Mutating a nanobody against a heptose bisphosphate phosphatase

The starting design was a 114-residue nanobody modelled against a largely helical surface of D,D-heptose 1,7-bisphosphate phosphatase from a Saprospiraceae bacterium. All structures and mutational effects were inferred from computational prediction rather than measured.

Target sequence: MILKSSDKSPFCLFMDRDGVINELLPGDYVKNISEFHFRENVLTGLAKLTQLTPYLFIITNQQGIGKGIMSETDLFLVHQYMSEQIIKYGGQLAGIYHCPHLESDDCPCRKPKTGMIEKIYFDFPEILDYPKLLIGDSATDLELGIKIGASCFGMRHGHNTLANWSGYESIEVHQFDEFVEHCIRLENGSTI

Starting nanobody, numbered sequentially rather than by an antibody scheme: QVQLVETGGGLVQPGGSLRLSCTASGFIFRFHHMTWYRQAPGKQRELVAVISDDGSDTNYTDSVRGRFTISRDNTKNMVYLQMNSLKPEDTAVYYCNVGFRNSWGQGTQVTVSS

Computed backbone of the complex, before any changes:
């Protein structure tokens, strides 16, 4: 019996941070490590996702920087802590991208605009034609996902029970490990 | 391909100074924060300093605050670490880094010894 591996491109995953990776601070911003708390099953889930693909990205709107509530390096230290914990549990992010602007700045990078995705494509030109998945907790995230041709997932939690994304084709999940199971099924259905 | 080349390390007496340089290529340098890390023998790599993409914001680990200064030149794609008042505990291999593709250079050895 001769076993042949299929030749297929790995998928790319674009993840919102607040409300997906970490617990959302309602009406506030995560400004330091003490305010950053991983949501349940995220660390173990990212370890599993790392076994499926090297292309795990975080894309996050961080308007707190534009408001002067936190600095660029405050955010970097939060993300350094986040990345260290992910690595400790066996995961690996390919990159973290943020938009620091006020909504009123009308910048090209604030979701649902595509500027952060365009930076990722510049940094990782090999992924342009790879299959794309996106998970977020708002209609803004899902709109971005549709614009870039991603298969979209909406994370439902206790702080967004009324969020409406019915205008965007997506799969709703309530826990991170549920999302990971979808990713595993998609990868298994694409092999052989 | 991301390439990071560190230079400027060496042997120096306690209280001395060194200036490290890092040449970066394979990405748009002015769009990214840059960092310095260090790794002493038998220890994990640790953050030393970070500088924002435009150079306007910096931060340091407590053990080097006030002694080390990170800076960058976006026209030359270079990041620097000025190290003053060096102590034996600063002995390590120093690496610059950009936070994607898990790309590392070979680093530059700094040895502080009497």

The nanobody's first binding loop, CDR1, reached from target Glu72 to Lys119, Phe122 and Asp123. CDR2 lay against target Glu72 and Thr73, while binder Phe100 and Arg101 in CDR3 met target Asp123 and Phe124. From the framework, Leu47 touched target Phe76 and Tyr37 hydrogen-bonded to target Gln80. Each round mutated the best design so far, called the parent.

In round 1, with I28A and H33F, the complex was predicted to form more readily. Ala28 kept its predecessor's contact with target Phe122 and added a backbone hydrogen bond to Asp123. Binder His33 had hydrogen-bonded to target Glu72, whereas Phe33 nestled among Glu72, Thr73, Phe76 and His98, a partly aromatic site that plausibly suited a nonpolar ring. Binder Phe100 also moved to target Phe76 and His79. Both mutations were carried forward.

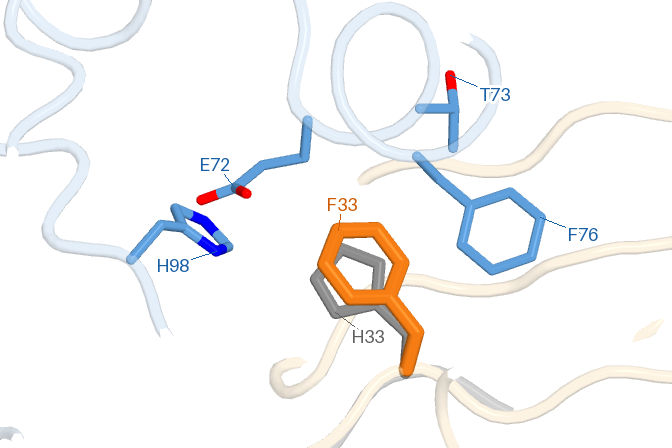
H33F beside target Glu72, Thr73, Phe76 and His98, with the old side chain gray, the new one orange and target residues blue. The close-ups each come from a single predicted structure, whose polar contacts are dashed; the text goes by what most predictions agree on, which may be fewer bonds.

In round 2, F31W with G99L appeared detrimental to predicted binding. Trp31 kept target Lys119 and reached Phe122, while Leu99 met target Phe76, His79 and Gln80 where glycine had only grazed Phe76. Binder His32 and Ser52 lost packing against target Asp123 and Glu72, respectively, so the added bulk may have disturbed the fit elsewhere.

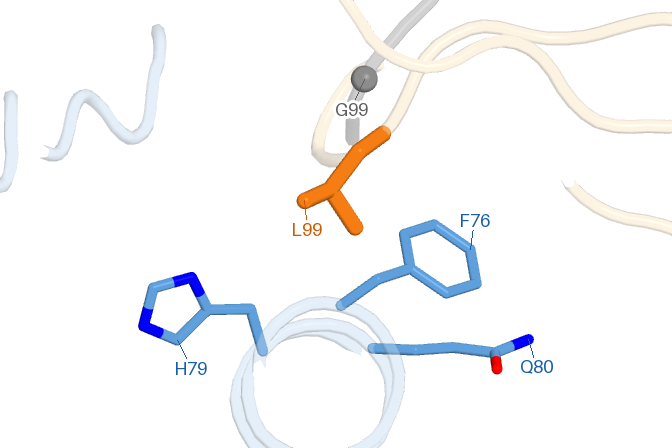
G99L with target Phe76, His79 and Gln80.

Round 3 assessed S52R with R101E, and modelled binding was far weaker than the parent's. No reliable pose emerged. Binder Ser52 had touched target Glu72, and Arg101 had formed a hydrogen bond to target Tyr97 and a salt bridge with Asp123. Reversing that charge could have turned attraction into repulsion, although the bulky Arg52 may also have contributed.

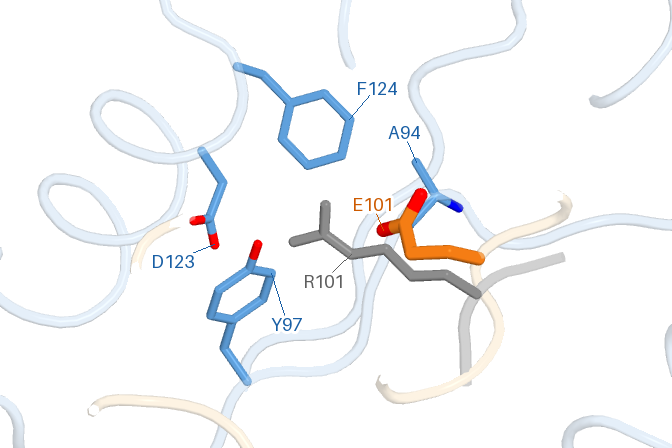
R101E laid onto the parent's pose, with target Ala94, Tyr97, Asp123 and Phe124.

In round 4, F27Y and F100Y greatly hindered predicted binding. Tyr27 found no stable partner. Phe100 had rested against target Phe76, His79, Gln80, Ser83 and Ile96, but Tyr100 lay against Asp123 instead, and several CDR1 contacts disappeared. The former site perhaps could not accommodate the added hydroxyl.

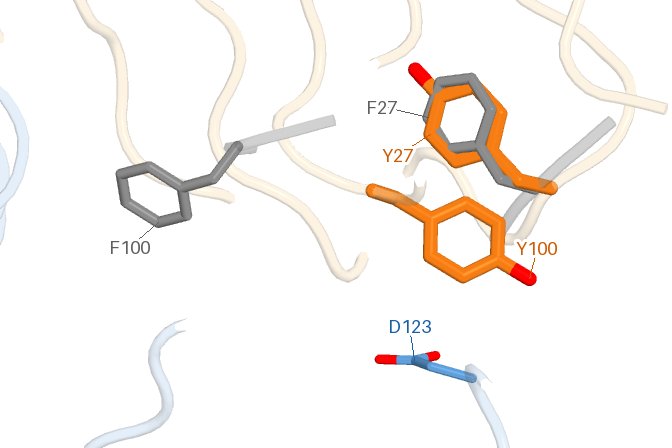
F100Y and F27Y with target Asp123, the parent laid onto the variant's pose.

With A28K and T58D in round 5, binding was expected to be much poorer, and the nanobody could not be placed with confidence. Ala28 had sat against target Phe122 and Asp123, where a long lysine might not fit. Thr58 had only brushed target Thr73, but a cost from its new charge could not be excluded.

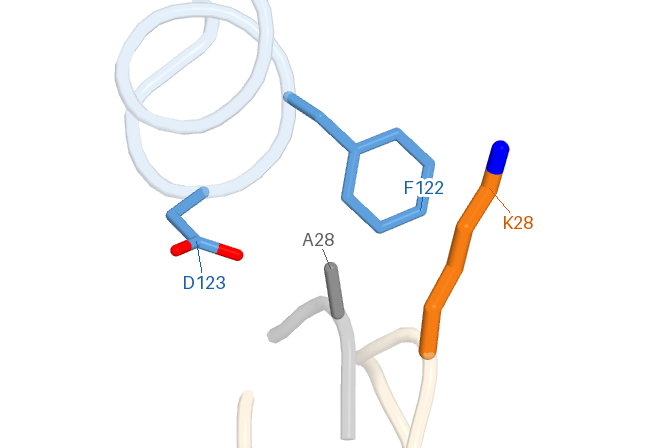
A28K with target Phe122 and Asp123.

After F31Q and N59H in round 6, the complex was predicted to form far less readily. Gln31 still touched target Lys119, and His59 added target Leu77 to the existing Thr73 contact. However, binder Phe33 and Ser52 parted from target Thr73 and Glu72, respectively. Glutamine may also have covered the lysine's hydrocarbon stem less well than a ring.

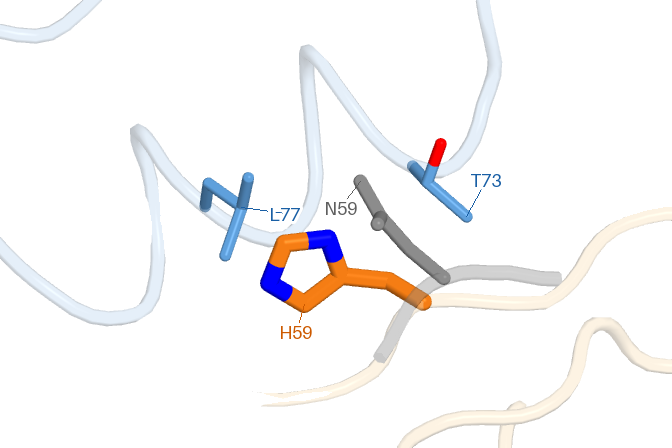
N59H with target Thr73 and Leu77.

In round 7, F33N with N102H appeared severely detrimental to modelled binding and left the pose uncertain. Binder Asn102 had scarcely reached target Gln92, so the likelier cause was replacing the ring beside target Phe76 and His98 with a small polar amide.

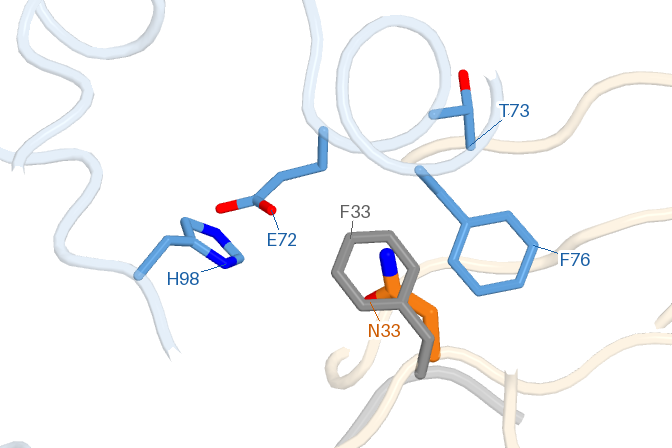
F33N with target Glu72, Thr73, Phe76 and His98.

Round 8 examined F100N with R101F, whose computed binding fell far below the parent's. Asn100 retained target Phe76, His79 and Ile96 but lost Gln80 and Ser83. Phe101 touched target Gly95 and gave up the arginine's hydrogen bond and salt bridge. Either loss could have mattered.

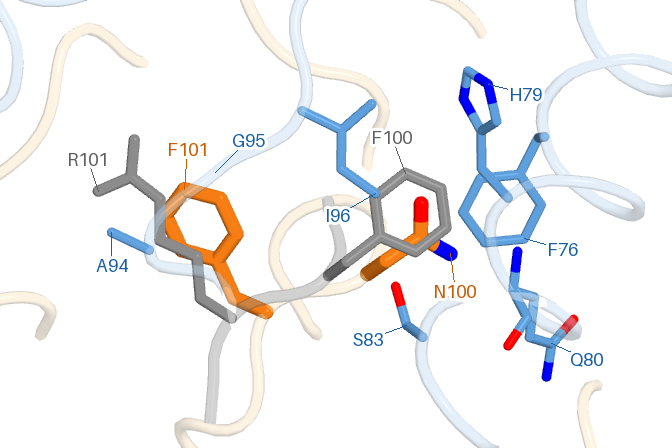
F100N and R101F with target residues including Phe76, His79, Gly95 and Ile96.

In round 9, T58S and F100Y hindered predicted binding. Ser58, like threonine, only skimmed target Thr73. Tyr100 again moved to target Asp123, now hydrogen-bonding to its backbone, as the pose shifted and CDR1 lost contacts. This recurrence alongside a different mutation implicated the tyrosine.

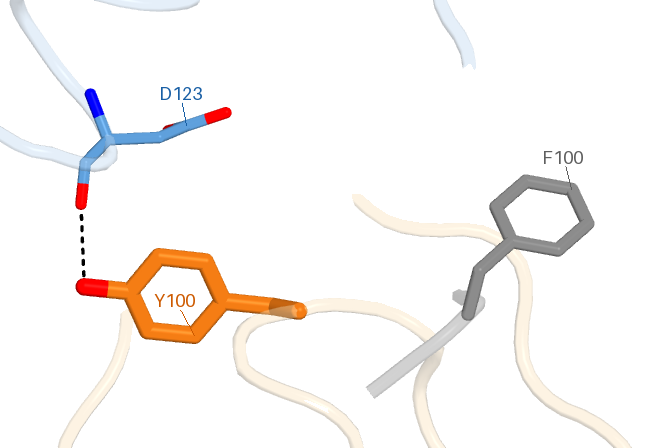
F100Y with target Asp123, the parent laid onto the variant's pose.

With G26H and F27L in round 10, binding was expected to be better. Leu27 settled against target Asp123, which phenylalanine had hardly reached, while His26 remained peripheral. Binder Asn102 gained target Ile87. These gains seemingly outweighed losses that included the backbone hydrogen bond from binder Ala28, and this variant became the parent.

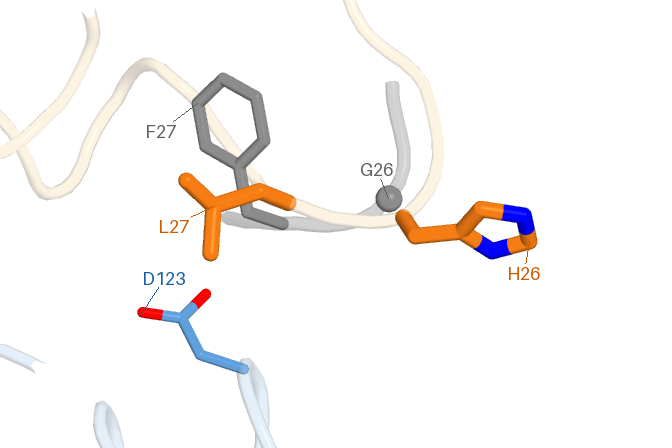
F27L and G26H with target Asp123.

Given S52D and F100M in round 11, the complex was predicted to form much less readily, and no dependable pose was found. Asp52 would have placed a negative charge beside target Glu72, while Met100 replaced the rigid ring against target Phe76 and His79 with a flexible chain.

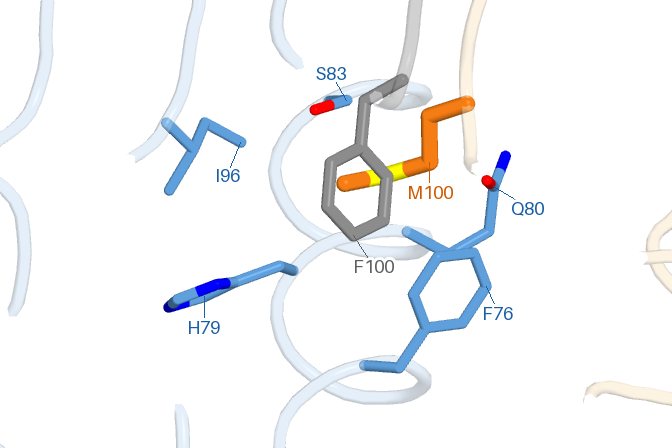
F100M with target Phe76, His79, Gln80, Ser83 and Ile96.

In round 12, S52Y with F100A appeared highly detrimental to computed binding. The pose was again unresolved. Ala100 presumably left most of the phenylalanine's site empty, and Tyr52 may have crowded target Glu72 where serine had fitted.

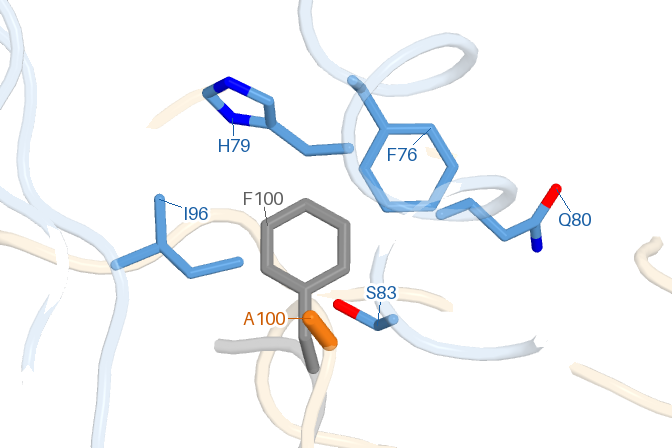
F100A laid onto the parent's pose, with target Phe76, His79, Gln80, Ser83 and Ile96.

Round 13 tested F31V with T58L, and predicted binding was much weaker than the parent's. Phe31 had by then spanned target Lys119 and Phe122, but Val31 reached only Lys119. Leu58 stayed marginal, and binder Tyr37 lost its hydrogen bond to target Gln80. As in round 6, removing the ring at position 31 was a plausible cause.

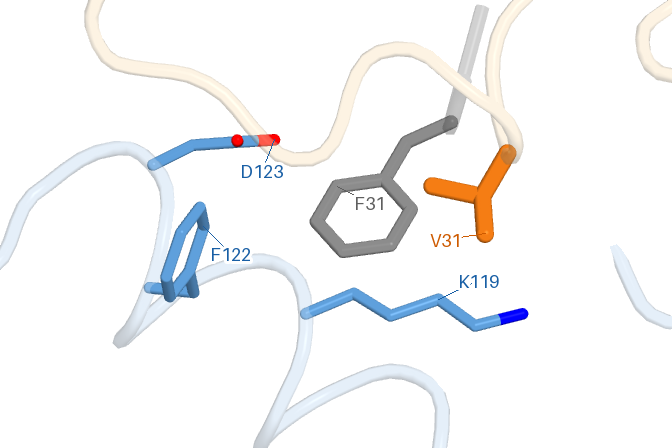
F31V with target Lys119, Phe122 and Asp123.

In round 14, F100W and N102Q hindered modelled binding. Trp100 kept the same target partners as phenylalanine, Gln102 exchanged target Ile87 for Gln92, and binder Phe31 lost target Phe122. These modest changes did not clearly explain the decline.

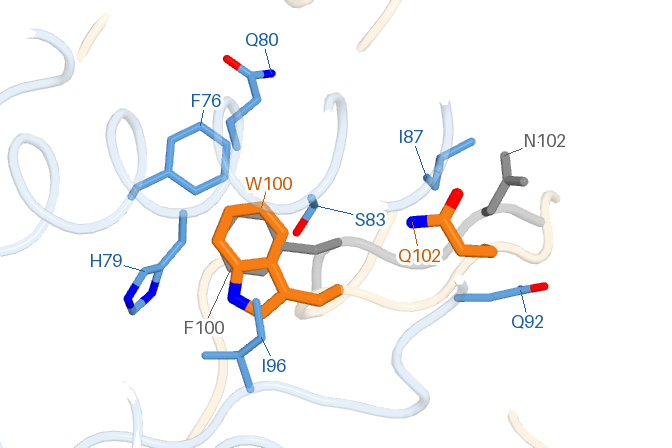
F100W and N102Q with target residues including Phe76, His79, Ile87 and Gln92.

With H26G and F29V in round 15, binding was expected to be far better, and both mutations were kept. Position 26 reverted to glycine, still at the fringe of target Asp123, and neither Phe29 nor Val29 held a steady target contact. Binder Ala28 nevertheless regained its backbone hydrogen bond to target Asp123. The benefit was probably indirect, perhaps through the shape of CDR1.

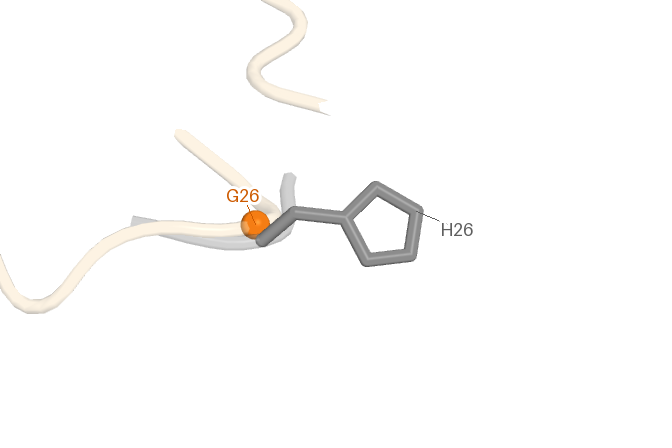
H26G, with no target residue near enough to be drawn.

The round 15 variant was the best overall, with predicted binding far better than at the start. It carried F27L, I28A, F29V and H33F.

Final sequence: QVQLVETGGGLVQPGGSLRLSCTASGLAVRFHFMTWYRQAPGKQRELVAVISDDGSDTNYTDSVRGRFTISRDNTKNMVYLQMNSLKPEDTAVYYCNVGFRNSWGQGTQVTVSS

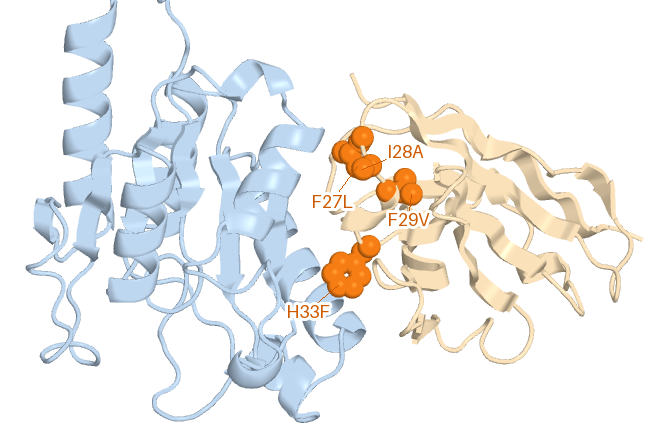
The final complex, with the target pale blue, the binder pale orange and side chains differing from the start as orange spheres.

Because mutations came in pairs, preferences at single positions remained inferences. The predictions favored phenylalanine at binder positions 33 and 100, both against target Phe76, and at 31, across target Lys119 and Phe122. They also favored compact aliphatic residues in CDR1, with Leu27 and Ala28 beside target Asp123 and Val29 outside the interface. Hydrogen bonds from binder His32, Tyr37 and Asp57, none of them mutated, supported this packing. The changes to avoid, each seen only in variants predicted to bind less well, included replacing any of those three phenylalanines, even with a larger ring, adding bulk or charge at binder position 28 or 52, enlarging Gly99, and removing the positive charge of Arg101.